# Nanobody variants against a Bacillota cupin domain protein

The target was a cupin domain-containing protein from Bacillota.

Target sequence: MILVHEQNIEAQGTDYELKSLLNGDGVQFGIVRIPVGARIPLHDAGTHEQNEYSYIIKGFLMMQSGETEYRVKAGDATLIPAGESHWCYNDGDEEAFVVWSLVRGFA

Starting nanobody, numbered sequentially along the chain: QLQLQESGPGLVKPSETLSLTCTVSGGSISNGIFAWGWIRQPPGKGLEWIGHIFLNGSPDYEPSLENRVTISVDTSKNQFSLKLSSVTAADTAVYYCARLFFMEGSYHRGQGTLVTVSS

All structures and binding outcomes here were computed, and none was measured.

## 1. Gly32→Asn

Given Gly32→Asn in CDR1, the binder was predicted to bind the target better. Glycine had made a backbone hydrogen bond to target Asn23, whereas asparagine only brushed target Ile9, Ser20, Asn23 and Gln28. These contacts did not explain the gain. The variant became the template, the best design so far and the basis for further mutation.

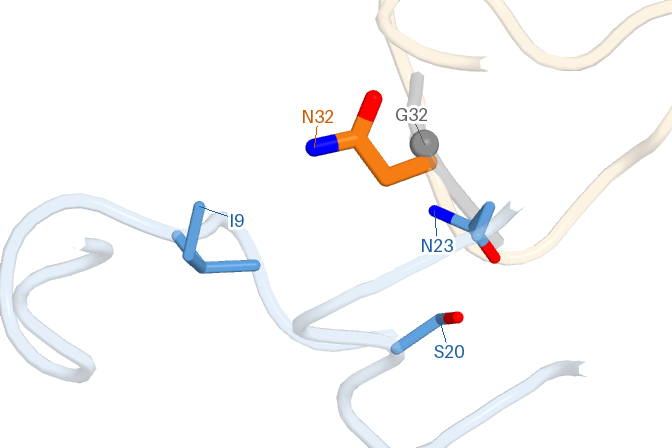
Gly32→Asn near target Ile9, Ser20 and Asn23, with the old side chain gray, the new one orange and target residues blue. Each close-up shows one of several predicted models, with close polar atoms joined by dashes; the description keeps to bonds found in a majority of the models.

## 2. Phe54→Leu

According to the prediction, Phe54→Leu in CDR2 made the binder worse at holding the target. Both side chains packed against target Asn23 and Gln28, but a flat ring may cover those amides better than branched leucine. New contacts elsewhere, including a backbone hydrogen bond between binder Asn32 and target Ser20, did not compensate. The template kept Phe54.

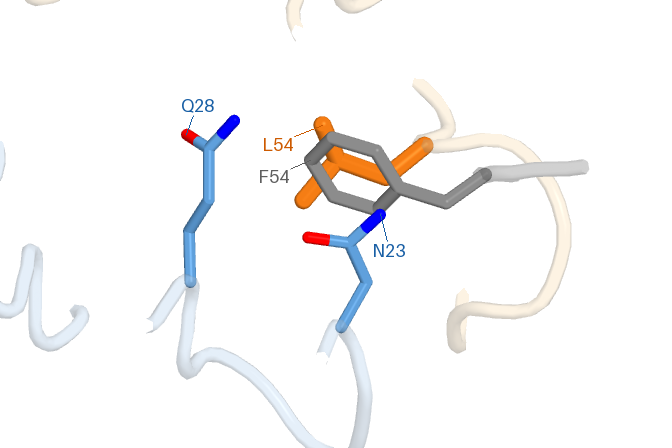
Phe54→Leu beside target Asn23 and Gln28.

## 3. Met103→Gly

With Met103→Gly in CDR3, binding was expected to be far poorer. Methionine had rested on Leu18, Glu52, Trp100 and Leu102, a largely hydrophobic patch on the target's strands. Glycine has no side chain to cover that surface and also loosens the backbone, which may be why the variant could not be placed reliably. Met103 stayed.

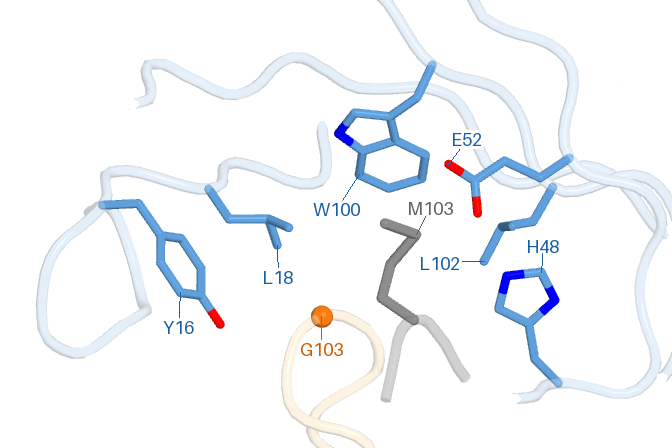
Met103→Gly among target Leu18, Glu52, Trp100 and Leu102.

## 4. Ile33→Val/Phe102→Leu

For Ile33→Val/Phe102→Leu, the prediction was tighter binding than the template's. In CDR1, Val33 preserved isoleucine's backbone hydrogen bond to target Gln28 and its packing against Gln12, Leu18 and Ser20, while exchanging Trp100 for Lys19. In CDR3, Phe102 had leaned on target Gln50, which leucine only grazed.

Elsewhere, hydrogen bonds formed from binder Ser30 to target Glu10 and from binder Ser58 to the target's Asp25 backbone. Those from binder Asn31 and Glu104 to target Gln12 and Tyr16, respectively, disappeared. Neither mutation could be credited alone, and both entered the template.

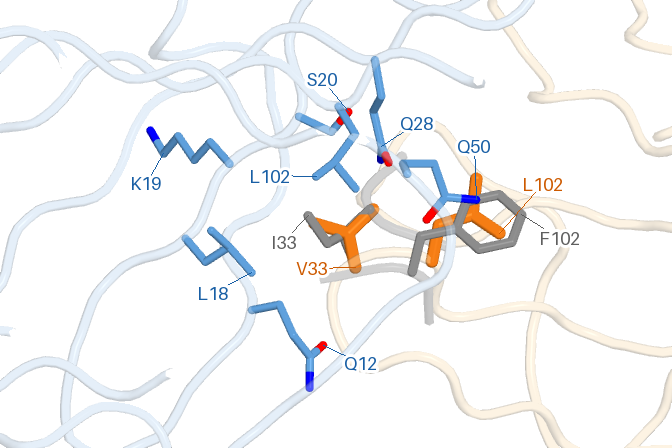
Ile33→Val/Phe102→Leu with target Gln12, Leu18, Lys19, Gln28 and Gln50.

## 5. Phe34→Asn/Phe101→Asn

A binder given Phe34→Asn/Phe101→Asn was predicted to bind far worse. Phe34 in CDR1 had packed against target Gln12, and Phe101 in CDR3 against target Gln12 and Leu18. With small polar amides replacing both rings, no dependable binding arrangement emerged. Lost packing was a plausible cause, and the template was unchanged.

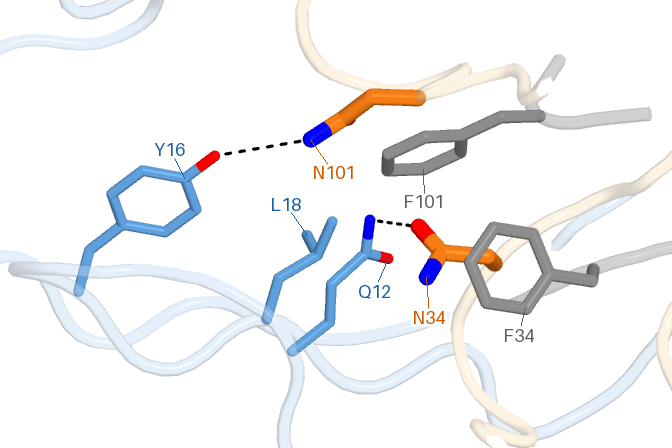
Phe34→Asn/Phe101→Asn near target Gln12, Tyr16 and Leu18.

## 6. Phe101→Asn

In the prediction, Phe101→Asn alone made the binder much worse at holding the target. Its placement was again uncertain, and the mutation was dropped. Asparagine was probably too small and polar to replace the ring against target Leu18 and Gln12. This mutation could account for the previous result by itself, leaving the cost of Phe34→Asn unknown.

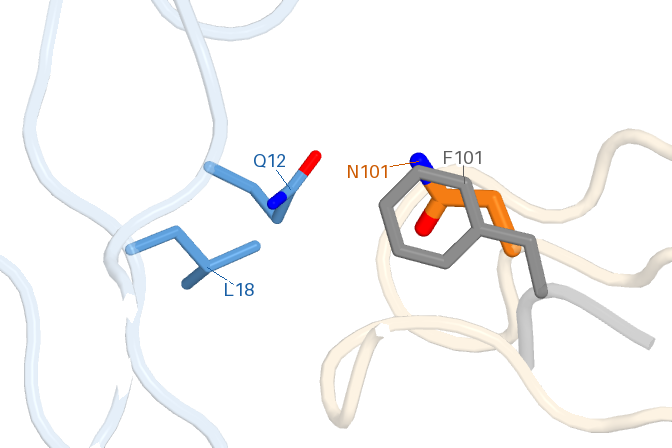
Phe101→Asn beside target Gln12 and Leu18.

## 7. Phe54→Trp/Asp60→Tyr

With Phe54→Trp/Asp60→Tyr in CDR2, computed binding was far poorer. Phe54 had covered target Asn23 and Gln28, while Asp60 had packed against target Arg104 and formed a salt bridge with it. The variant gave no trustworthy complex and was set aside. Tyrosine removed the negative charge and tryptophan may have been too bulky, but their effects could not be separated.

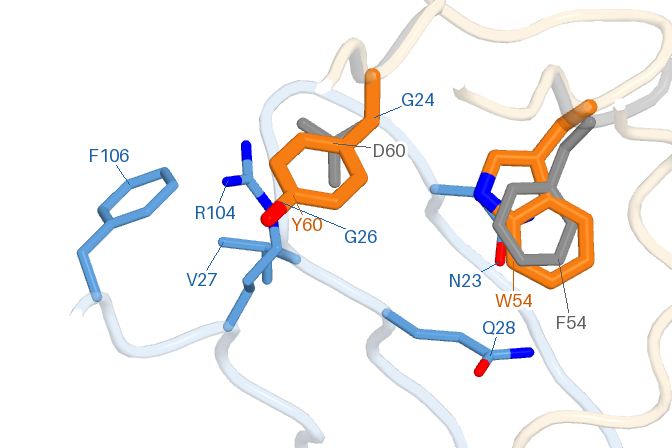
Phe54→Trp/Asp60→Tyr laid onto the template's pose, near target Asn23, Gln28 and Arg104.

## 8. Phe54→Thr/Phe101→His

As for Phe54→Thr/Phe101→His, the variant was expected to bind much more loosely. Its position on the target was unresolved. Threonine offered less surface to target Asn23 and Gln28, and histidine, although aromatic, was a more polar partner for target Leu18. Either could have hurt, as earlier single mutations at these positions had. Both phenylalanines stayed.

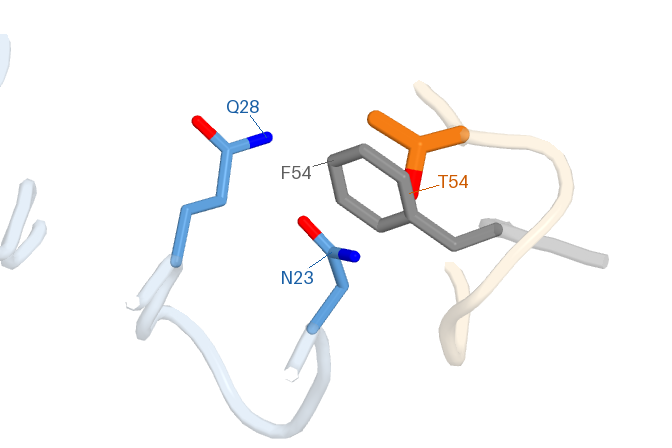
Phe54→Thr beside target Asn23 and Gln28.

## 9. Phe34→His/Ser58→Gln

Given Phe34→His/Ser58→Gln, the binder was predicted to bind worse. His34 only skimmed target Gln12, where phenylalanine had packed. In CDR2, the longer Gln58 lost serine's hydrogen bond to the target's Asp25 backbone, and the bond from binder Ser30 to target Glu10 also vanished. These losses may have added up, and the pair was not kept.

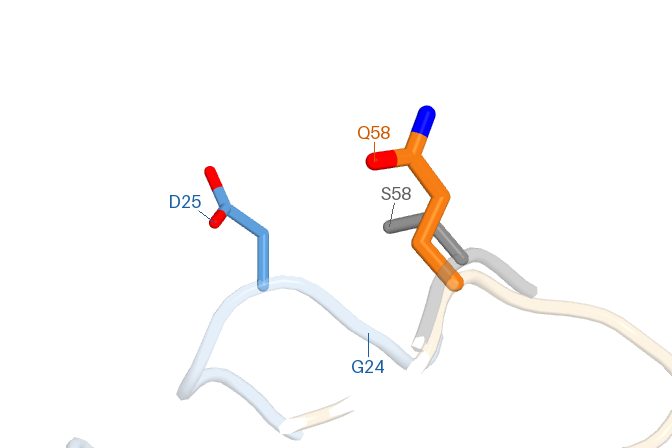
Ser58→Gln near target Gly24 and Asp25.

## 10. Ser30→Lys/Phe34→Leu

According to the prediction, Ser30→Lys/Phe34→Leu in CDR1 greatly weakened the binder's hold. Ser30 had hydrogen-bonded to target Glu10, and Phe34 had lain against target Gln12. Lysine might seem a natural partner for glutamate, but no reliable complex supported that pairing. Either mutation could have been responsible, and neither was retained.

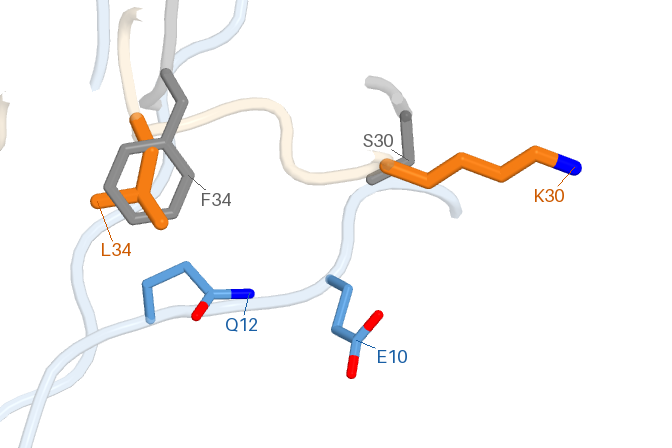
Ser30→Lys/Phe34→Leu with target Glu10 and Gln12.

## 11. Phe101→Val/Leu102→Asn

Once Phe101→Val/Leu102→Asn was made, binding was expected to be far poorer. Phe101 had packed against target Gln12 and Leu18, while binder Leu102 had lightly touched target Gln28, His48, Gln50 and Leu102. The variant could not be positioned with confidence. Valine may have lacked reach, or asparagine may have been too polar. The template stood.

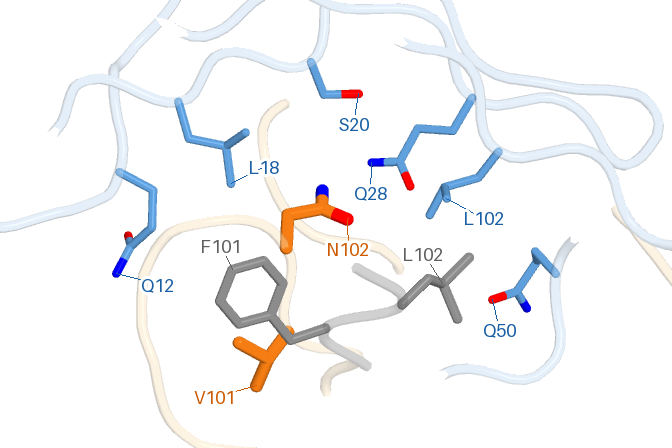
Phe101→Val/Leu102→Asn laid onto the template's pose, near target Gln12, Leu18, Gln50 and Leu102.

## 12. Leu102→Asn/Gly105→Asp

For Leu102→Asn/Gly105→Asp in CDR3, much looser binding was predicted. Both original residues had made only glancing contacts, Gly105 with target Thr47 and His48, so lost contacts hardly explained why no clear binding mode remained. The loop may have needed a hydrophobic residue at 102 or glycine's flexibility at 105. Both mutations were discarded.

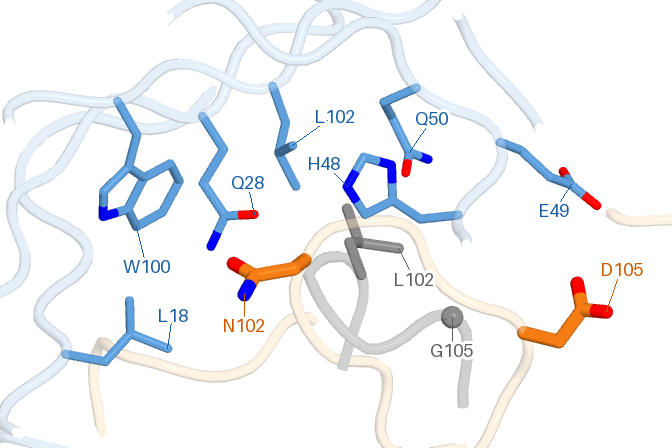
Leu102→Asn/Gly105→Asp laid onto the template's pose, near target His48, Glu49, Gln50 and Leu102.

## 13. Gly57→Leu

Given Gly57→Leu in CDR2, the binder was expected to bind far worse. Glycine had merely brushed target Asn23, yet the leucine variant had no convincing placement. There may have been no room for a side chain, or the loop may have required backbone angles that glycine adopts more easily. Gly57 stayed.

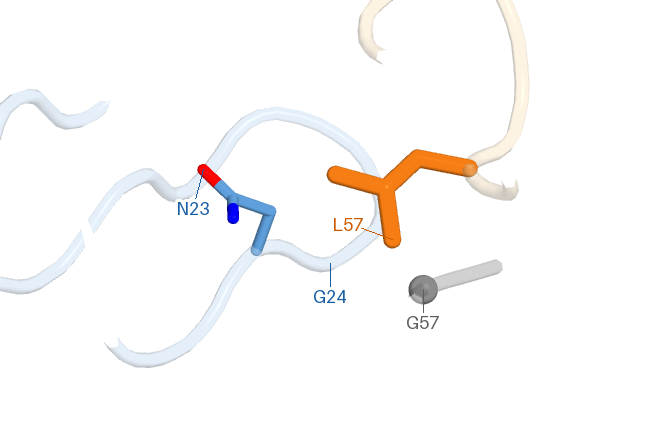
Gly57→Leu beside target Asn23 and Gly24.

## 14. Leu55→Ser/Leu102→Phe

By the prediction, Leu55→Ser/Leu102→Phe made the binder better at holding the target. The restored Phe102 packed against target His48, Gln50 and Leu102, which leucine had only grazed. Position 55 in CDR2 had no stable target contact before or after, although serine could have influenced the loop's shape.

Binder Asn32 and Asn56 gained backbone-mediated hydrogen bonds with target Asn23, and Asn32 took over from Val33 in packing against target Ser20. Binder Ser30 lost its bond to target Glu10, and Phe101 its packing against target Leu18. Both mutations joined the template, their separate contributions unknown.

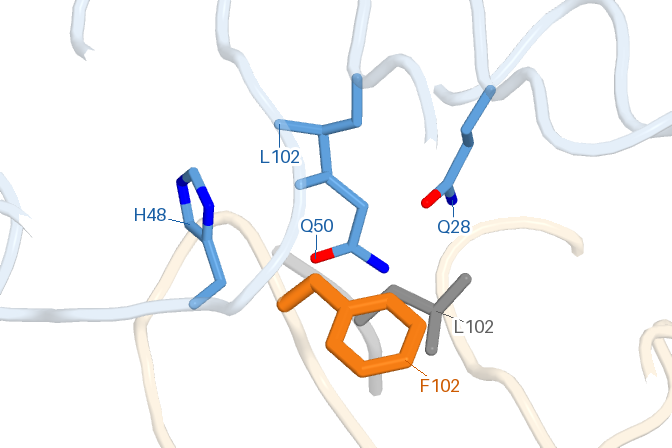
Binder Leu102→Phe among target Gln28, His48, Gln50 and Leu102.

## 15. Asn32→Ser/Met103→Phe

With Asn32→Ser/Met103→Phe, modelled binding improved. Ser32 kept asparagine's contacts with target Ser20 and Asn23 and added a hydrogen bond to the Ser20 backbone. Phe103 still covered target Leu18 and Trp100 but reached Ile40 in place of Glu52 and Leu102, a nonpolar setting that plausibly suited the ring.

Binder Phe101 shifted from target Gln12 to Leu18, and binder Phe102 stopped packing against target His48 and Leu102. Either mutation could have supplied the gain, and both were carried forward.

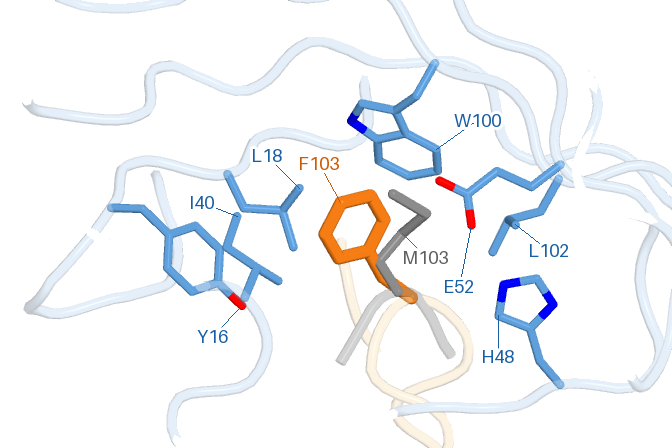
Met103→Phe among target Leu18, Ile40, Glu52, Trp100 and Leu102.

## 16. Phe103→Val

In the case of Phe103→Val, looser binding was predicted. Valine packed against target Leu18, Trp100 and Leu102 but no longer against Ile40. Hydrophobic character alone therefore seemed insufficient, with size also mattering, as the glycine variant had suggested. The template kept Phe103.

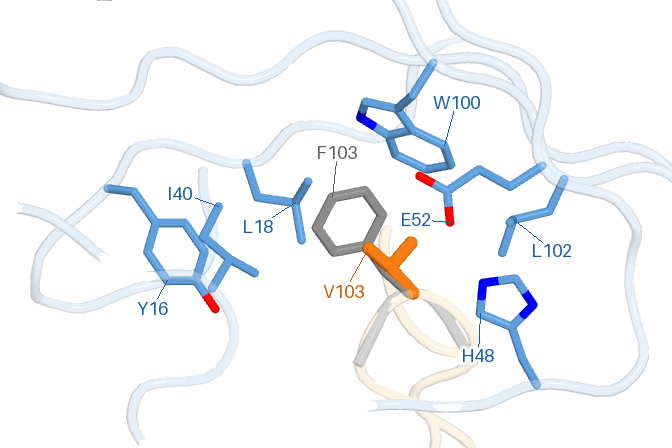
Phe103→Val among target Leu18, Ile40, Trp100 and Leu102.

## 17. Ser32→Asn/Glu104→Asp

Given Ser32→Asn/Glu104→Asp, the binder was predicted to bind worse. Asn32 lost serine's hydrogen bond to the target's Ser20 backbone, though it gained a backbone bond to target Gln28. In CDR3, Glu104 had by now regained its hydrogen bond to target Tyr16, whereas aspartate, probably too short to reach, only brushed target Gly46 and Thr47. Either loss could have mattered, and the pair was dropped.

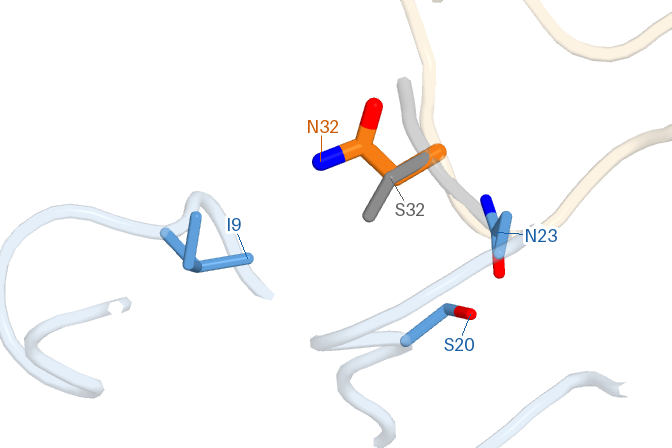
Ser32→Asn near target Ile9, Ser20 and Asn23.

## The best design

Variant 15 ranked highest, with far better predicted binding than the start, from which it differed by Gly32→Ser/Ile33→Val/Leu55→Ser/Met103→Phe.

Final sequence: QLQLQESGPGLVKPSETLSLTCTVSGGSISNSVFAWGWIRQPPGKGLEWIGHIFSNGSPDYEPSLENRVTISVDTSKNQFSLKLSSVTAADTAVYYCARLFFFEGSYHRGQGTLVTVSS

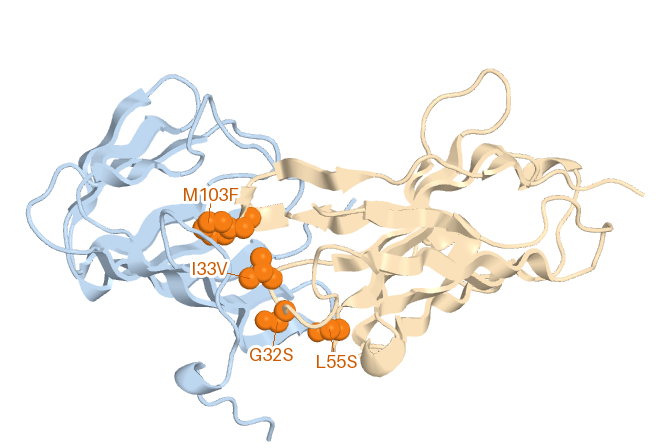
The final complex, with the target pale blue, the binder pale orange and side chains that differ from the start as orange spheres.

## What this target wants from a binder

The predictions favored large hydrophobic side chains in CDR3, especially Phe103 against target Leu18, Ile40 and Trp100, and Phe101 against Leu18. Binder position 102, beside target Gln50, accommodated phenylalanine or leucine. Rings also suited the target's amides, with binder Phe54 on Asn23 and Gln28 and, less certainly, binder Phe34 on Gln12.

Around this packing, the favored design used compact Ser32 and Val33, along with Asn56, for backbone-mediated hydrogen bonds to target Ser20, Asn23 and Gln28. Its acidic Asp60 and Glu104 paired with target Arg104 and Tyr16, respectively, although neither was mutated alone.

The clearest things to avoid, by these predictions, were shrinking binder residue 103, making 101 small and polar, removing the ring at 54 and putting a bulky side chain in place of Gly57.